The target was bacterial dihydroneopterin triphosphate pyrophosphatase, with the sequence MFTLGAFAIIWDAERRVLLCHRRDFDAWNLPGGGVESGELPTEAAIREVREETGLEAVIERLVGVYGKTDNHNELVFAFTCRVIGGELHTTEESSACEYFDLAHLPPTTLPKHVERIHDALEPPAQIPVFRRQTAPSLRPPASTLR

The starting design was an 89-residue minibinder, with the sequence NPILDALAADIEQLKIDIANMKKKIAKTIDTIAENKRKKAGGKEVEEHQTMVTVLQQILVAFQAALPMLEQFLADVKQEYKEEEAEAAQ

Modelled complex:
């Protein structure tokens, strides 16, 4: 099945990045998920931030568009977002949501998401990053993850 | 071949979803432009202007993706055709 994904990169004032700990396996990832029918990738990113973290956010810029070598049927959009409201809390989808210093990201952070975070550190440009990601997935073989 | 039929249906549905997203992008851009003409400045207008830039970049990405989807389906069909021919030997 071919799918679209959308993920949000959110910084705090100390330039720490927001990550969410998954409930289904031991991993940290950017807030995000699948783009639903009738939904734009920008709308999906905002919805997933609200659902996973309780925060209200707006899109700041498109960081990149990514293909994955371990799944030819997925195209992922990563955005930087700015928080405009809400309060950070856990949800049914995430057991924890925390801001991390870039030098001390959890070792179980999904490697592809680390790459997207590093891409977001580059100065804003008129042309977003376009790349195929080769970093391993930590997802279990019989994955039901989105 | 039921597997190929299911894959083709999934790809066709994704192409439909992309076409609808492109239409929604165009309509959203038109709405933002109309609101900007009715209002000078403001925080909401600035947020919508940023959205226009991002939506235009997404539109470009979708235009590049459509021929790749068609080629992907063609490649999978060819692989199944070759596998059937080899199994018949």
């Amino acid at each position: 099945m071919f799918t679209l994904g959308a993920f949000a990169i959110i910084w705090d004032a100390e330039r720490r990045v927001l990550l969410c700990h998954r409930r289904d396996f031991d991993a940290w990832n950017l807030p995000g998920g699948g783009v639903e029918s009738g939904e734009l990738p920008t709308e999906a990113a905002i919805r997933e931030v609200r659902e996973e973290t309780g925060l209200e956010a707006v899109i700041e810029r498109l960081v990149g568009v990514y293909g994955k070598t371990d799944n030819h049927n997925e195209l992922v959009f990563a955005f930087t977002c700015r928080v405009i409201g809400g309060e950070l809390h856990t949800t049914e989808e995430s057991s924890a949501c925390e801001y991390f210093d870039l030098a001390h990201l959890p070792p179980t952070t999904l490697p592809k998401h680390v790459e997207r975070i590093h891409d977001a550190l580059e100065p804003p440009a008129q042309i977003p990053v376009f790349r195929r990601q080769t970093a391993p997935s930590l997802r279990p073989p019989a994955s039901t993850l989105r | 071949n039921p597997i190929l039929d299911a894959l083709a249906a999934d790809i066709e549905q994704l192409k439909i979803d992309i076409a609808n997203m492109k239409k929604k992008i165009a309509k959203t851009i038109d709405t933002i432009a109309e609101n900007k003409r009715k209002k000078a400045g403001g925080k909401e207008v600035e947020e919508h202007q940023t959205m226009v830039t991002v939506l235009q970049q997404i539109l470009v990405a979708f235009q590049a993706a459509l021929p790749m989807l068609e080629q992907f389906l063609a490649d999978v069909k060819q692989e199944y055709k070759e596998e059937e021919a080899e199994a018949a030997q």

The site centred on a hydrophobic patch formed by the target's Leu4, Pro41, Phe77 and Phe79, bordered by loops bearing Phe2 and Leu40. The binder's second helix lay across the patch, and its first ran along the loops. All structures and verdicts on binding here were predicted, and none was measured. Each mutant was made from, and compared with, the best design so far, termed the template.

The first mutant changed Lys24 to Met, Leu55 to Gln and Leu69 to Met. Lys24 had hydrogen-bonded to the target's Gly38 backbone, rested on Leu40 and formed a salt bridge with Glu43; binder Leu55 had grazed target Leu40 and Thr42, and Leu69 had met target Phe2. The model judged binding less likely and found no reliable pose. Losing the lysine's polar bonds was a plausible cause, though not an isolated one.

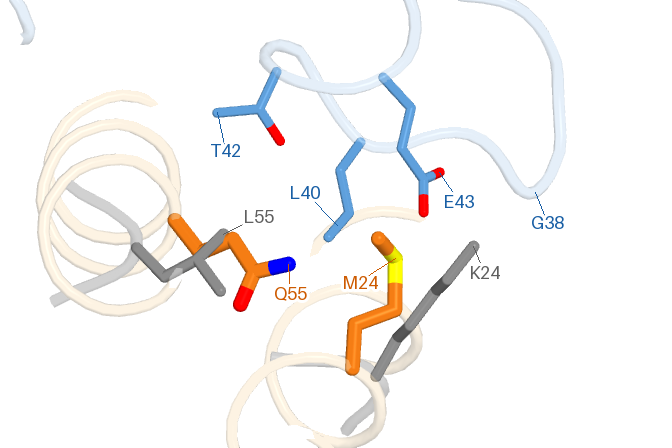
Lys24 to Met and Leu55 to Gln are overlaid on the template pose near target Gly38, Leu40 and Glu43, with old side chains gray, new ones orange and target residues blue. In every panel, a dashed line is a polar contact in that particular model; the text follows the consensus of the predictions, so the two can differ.

Val54, seated in the second helix against target Ile59, Arg61 and Phe79, was changed to Met. This mutant was less likely to bind, by the model. Its placement was uncertain, suggesting that a long side chain fitted poorly where the compact valine had sat.

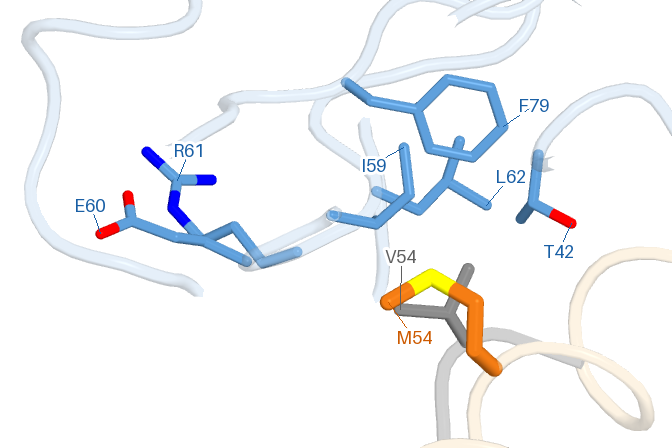
Val54 to Met is shown among target Ile59, Arg61 and Phe79.

Ile25 to Trp was paired with Met51 to Ile, replacing residues that lay on target Leu40 and on target Thr42 and Ile59, respectively. Predicted binding became less likely, and no dependable pose emerged. The bulky indole may have crowded the target loop, although either mutation could have been responsible.

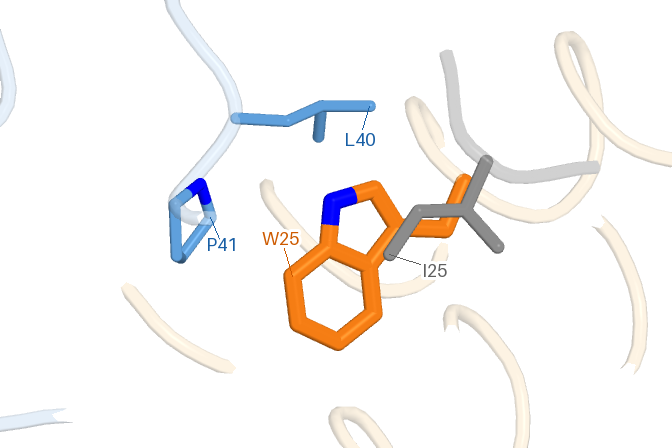
Ile25 to Trp is shown beside target Leu40 and Pro41.

Asp10, a first-helix residue that only brushed target Met1, became Phe. The model rated this mutant less likely to bind and could not place it with confidence. So faint an original contact did little to explain the loss.

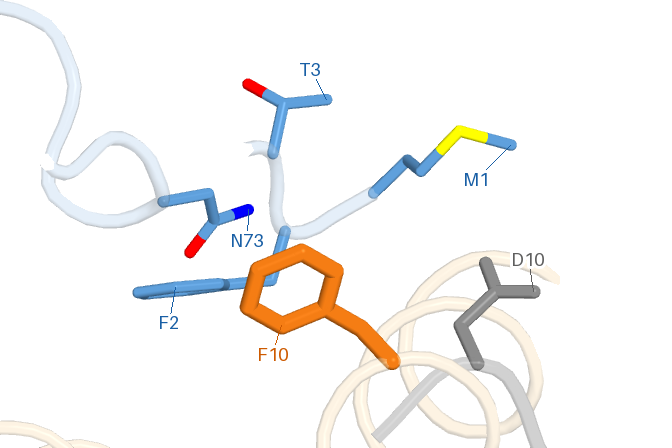
Asp10 to Phe is overlaid on the template pose near target Met1, Phe2 and Asn73.

Lys24 to Leu, Leu69 to Ile and Phe72 to His came together. The lysine had engaged target Gly38, Leu40 and Glu43, the leucine had touched target Phe2, and the phenylalanine had skimmed target Asn73. Binding was computed to be less likely, with no settled pose. Leucine offered neither a charge nor a side-chain hydrogen bond at position 24, which may have contributed.

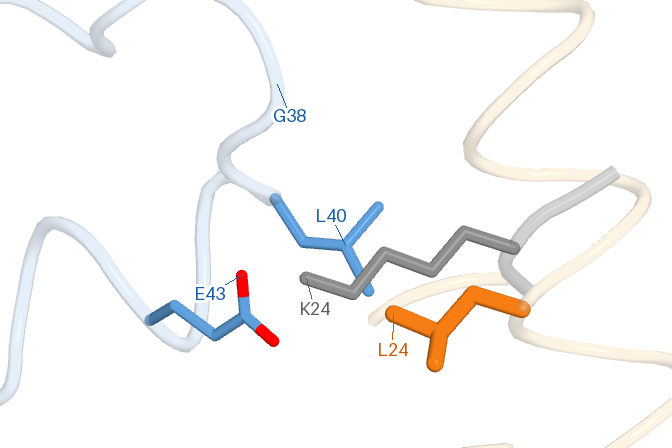
Lys24 to Leu is overlaid on the template pose beside target Gly38, Leu40 and Glu43.

Met21, which reached from the first helix to target Leu4 and Leu40, was reduced to Gly. By the model, the mutant was about as likely to bind, and the template was retained. Gly21 scarcely reached target Leu40, but binder Ala61 gained a contact with target Phe77, perhaps offsetting the loss.

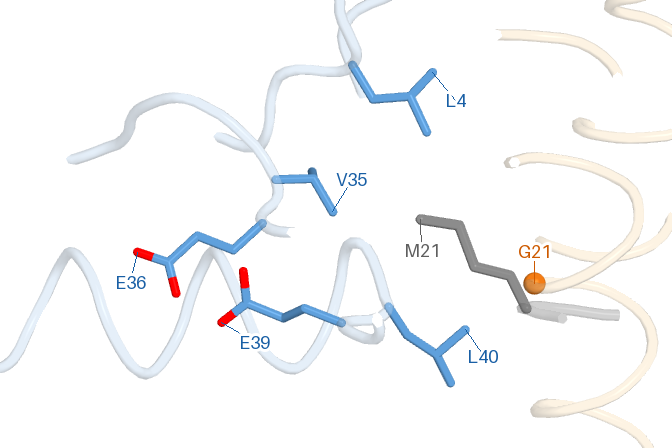
Met21 to Gly is shown near target Leu4, Val35 and Leu40.

Another mutant combined Ala19 to Lys, Met51 to Gln and Val54 to Thr. Ala19 had no stable partner, Met51 had touched target Thr42 and Ile59, and Val54 had sat against target Ile59, Arg61 and Phe79. The combination was predicted less likely to bind, and its pose was unresolved. Threonine has valine's shape, so its hydroxyl may have been unwelcome beside target Phe79, though the other mutations could not be excluded.

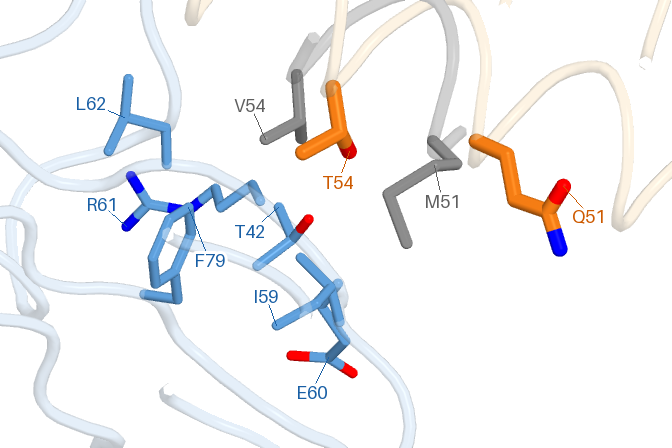
Val54 to Thr and Met51 to Gln are shown with target Thr42, Ile59, Arg61 and Phe79.

Leu14 to Val and Ile25 to Lys altered first-helix residues resting on target Phe2 and Leu40, respectively. The modelled likelihood of binding fell, and no convincing arrangement was found. Shortening one hydrophobic contact, putting a charge into the other, or both could have accounted for this.

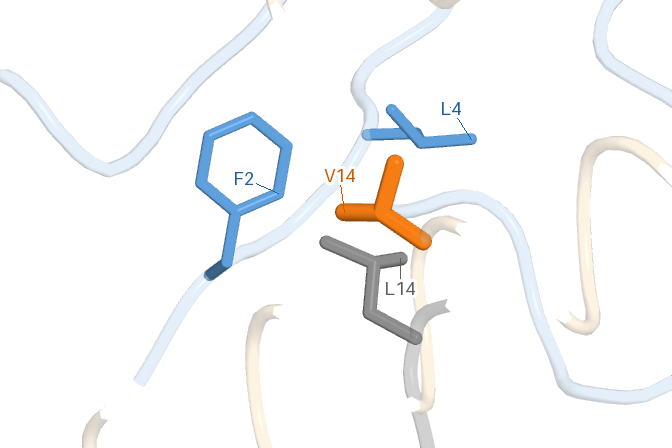
Leu14 to Val is overlaid on the template pose beside target Phe2 and Leu4.

Glu44, in a binder loop with no lasting target contact, was shortened to Asp. The model found this mutant more likely to bind, and it became the template. Asp44 had no steady partner either, so the contacts did not explain the gain.

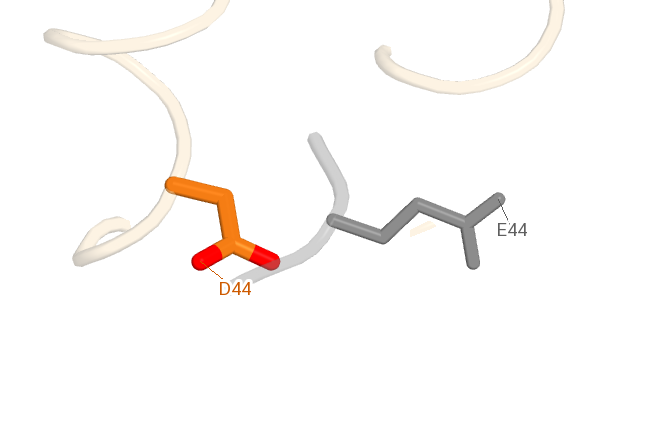
Glu44 to Asp is shown with the old binder overlaid on the new pose and no target residue near enough to draw.

Binder Ile58, which pressed on target Phe77 and Phe79, was changed to Phe. Binding became far less likely in the prediction, which gave no trustworthy pose. The centre of the patch probably lacked room for another aromatic ring.

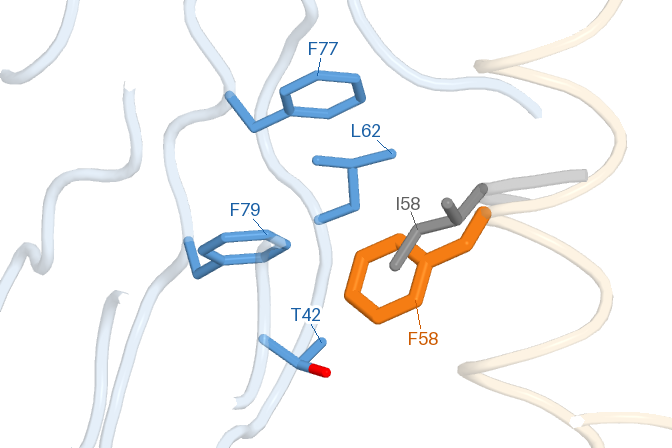
Ile58 to Phe is shown against target Leu62, Phe77 and Phe79.

Glu47 to Phe, Met51 to Gln and Val52 to Ile were introduced in the second helix. In the template, Glu47 just reached target Arg82, Met51 lay on target Ile59, and Val52 had no consistent contact. More likely to bind by the model, this mutant became the template. Phe47 settled on target Val58, whereas Gln51 and Ile52 held no steady contacts. The new hydrophobic pairing may have outweighed the lost methionine contact, but it was not tested alone.

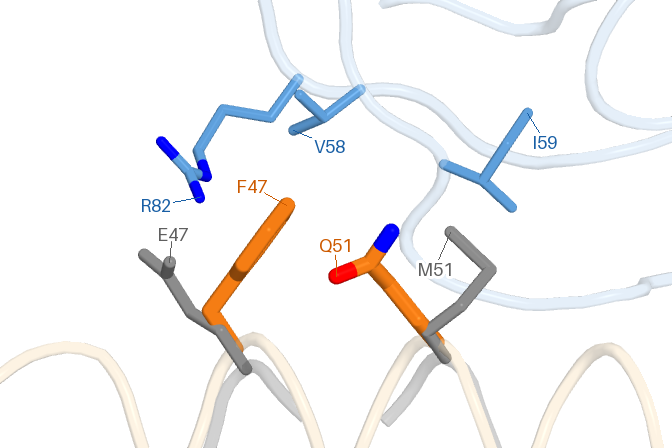
Glu47 to Phe and Met51 to Gln are shown near target Val58, Ile59 and Arg82.

Ile25 to Leu, Leu55 to Trp and Ile58 to Phe followed. The old residues had, in order, rested on target Leu40, grazed Leu40 and Thr42, and covered Phe77 and Phe79. The model considered the mutant far less likely to bind and left its position uncertain. Phe58 had done similar harm alone, so little could be inferred about its companions.

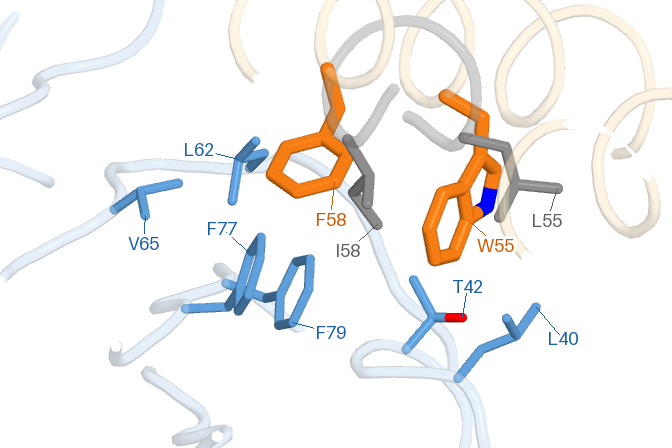
Ile58 to Phe and Leu55 to Trp are overlaid on the template pose near target Leu40, Phe77 and Phe79.

Asp10 to Ser was combined with Ala61 to Glu and Ala64 to Leu. Asp10 by now lay against target Met1 and bonded to its backbone, while the alanines touched target Val65 and Phe130, respectively. The result was less likely to bind, according to the model. Ser10 contacted target Met1 and Phe2 and bonded to the latter's backbone, but Glu61 only skimmed target Leu62, Val65, Ile127 and Pro128, and binder Leu64 had no stable contact. A charge facing hydrophobic residues and the lost alanine packing were plausible causes.

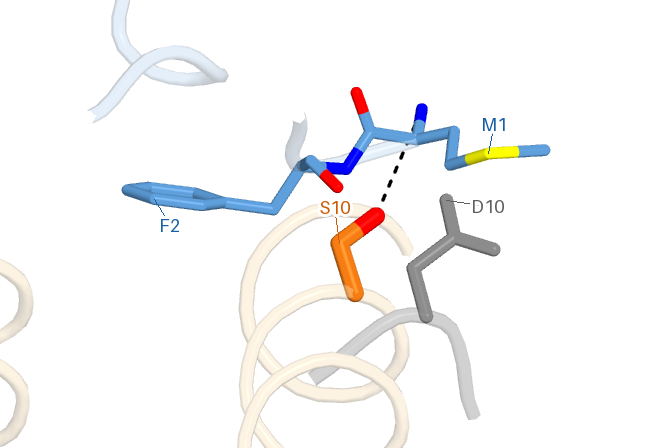
Asp10 to Ser is shown with target Met1 and Phe2.

Ala61 to Ile, Ala64 to Val and Phe72 to Gly replaced residues touching target Val65, Phe130 and Phe2, respectively. The predicted likelihood of binding was essentially unchanged, and the template stood. Ile61 met target Val65 and Phe130, Val64 kept target Phe130, and Gly72 lost contact. Elsewhere, binder Gln51 bonded to the target's Ile59 backbone, and binder Leu14 left target Leu4. Gains and losses may have cancelled.

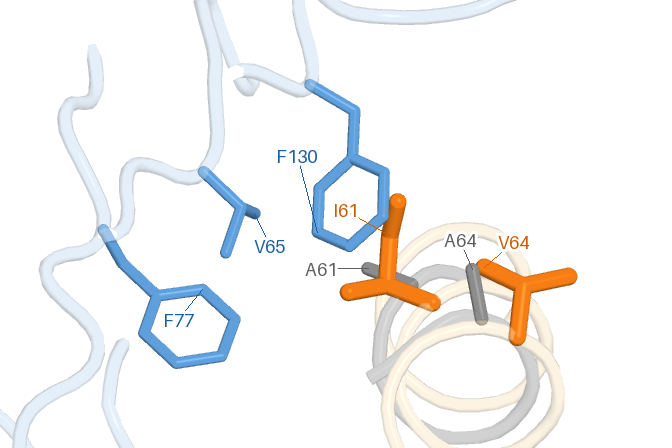
Ala61 to Ile and Ala64 to Val are shown with target Val65, Phe77 and Phe130.

Ile25 to Asn and Val54 to Lys changed the residues lying on target Leu40 and on target Ile59, Arg61 and Phe79. By the model, binding was far less likely, with no credible pose. Both mutations made hydrophobic contacts polar, and Lys54 may also have been repelled by target Arg61.

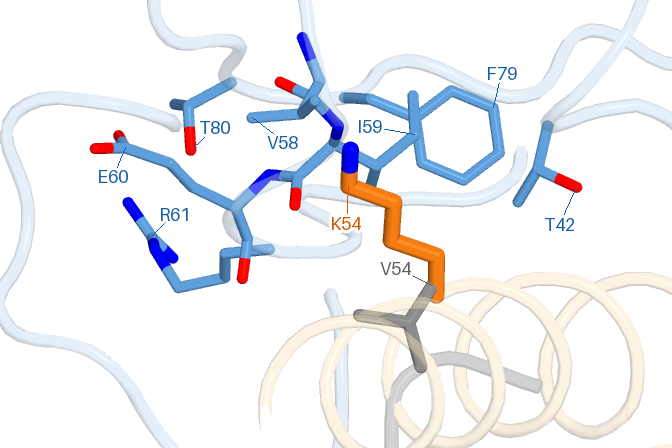
Val54 to Lys is overlaid on the template pose near target Ile59, Arg61 and Phe79.

Lys24, still engaging target Gly38, Leu40 and Glu43, was changed alone to Tyr. The model rated this mutant far less likely to bind. Tyr24 kept the Leu40 contact but lost the hydrogen bond and salt bridge, while binder Thr50 and Ile58 parted from target Glu60 and Phe77, respectively. As in the Met and Leu mutants, the missing amino group was a likely cause.

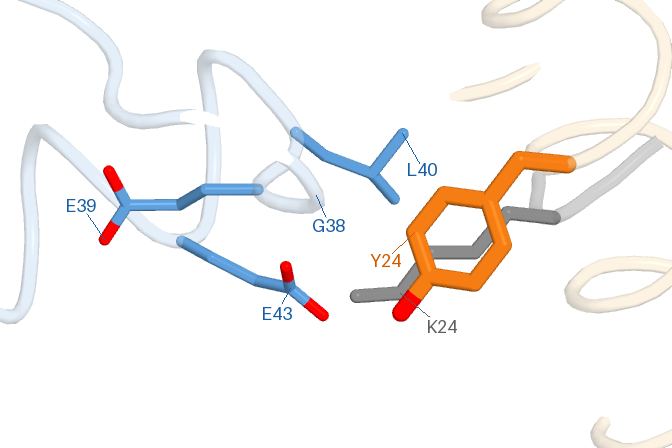
Lys24 to Tyr is shown beside target Gly38, Leu40 and Glu43.

Gly41 to Glu was paired with Ile58 to Val; the glycine had no regular partner, and the isoleucine lay on target Phe77 and Phe79. This mutant was predicted far more likely to bind and became the template. Glu41 made no steady contact, while binder Val58 kept both rings and added target Pro41. The pose shifted: binder Gln13 and Asp17 reached target Met1, and Asp17 bonded to the target's Phe2 backbone, as binder Asp10 released Met1 and Leu14 released Phe2. The smaller valine may have let the helix seat better, although Glu41 could also have contributed by stabilising the first helix.

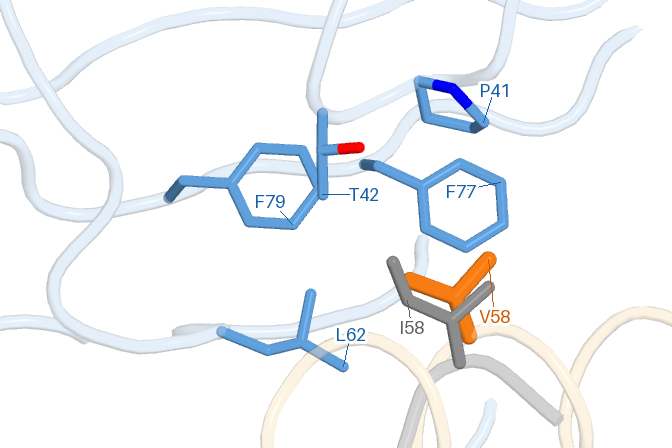
Ile58 to Val is shown against target Pro41, Phe77 and Phe79.

This was the best design overall, with a confidently modelled interface and a far higher predicted likelihood of binding than the start. It carried Gly41 to Glu, Glu44 to Asp, Glu47 to Phe, Met51 to Gln, Val52 to Ile and Ile58 to Val, giving the sequence NPILDALAADIEQLKIDIANMKKKIAKTIDTIAENKRKKAEGKDVEFHQTQITVLQQVLVAFQAALPMLEQFLADVKQEYKEEEAEAAQ

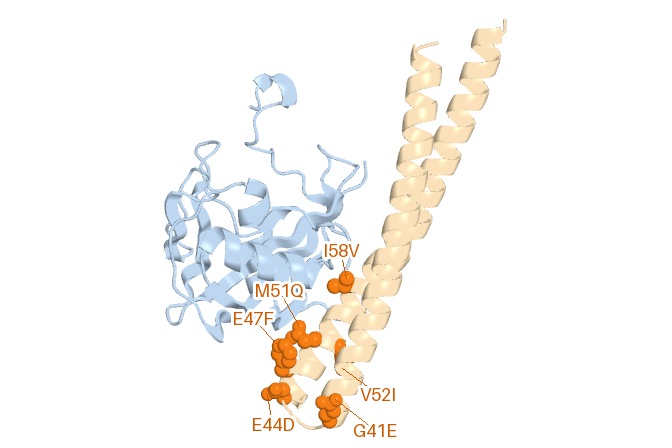
The final complex is shown with the target pale blue, the binder pale orange and side chains differing from the start as orange spheres.

The predictions favored compact hydrophobic residues at the centre, with binder Val54 and Val58, alongside Phe62, covering the patch around target Phe77 and Phe79. At the margins they favored nonpolar contacts: Phe47 on target Val58, Ala61 and Ala64 on target Val65 and Phe130, and Leu69 on target Phe2. The first helix supplied polar anchors. In the final pose, Asp17 bonded to the target's Phe2 backbone and Lys24 to its Glu36 and Glu39 backbone, while binder Lys27 held the bonds to target Gly38 and Glu43. The predictions disfavored added bulk at binder positions 54 and 58, an aromatic ring at 10 and replacement of Lys24, and, on the weaker evidence of combined mutations, replacement of Ile25 and polar or charged residues at 54 and 61.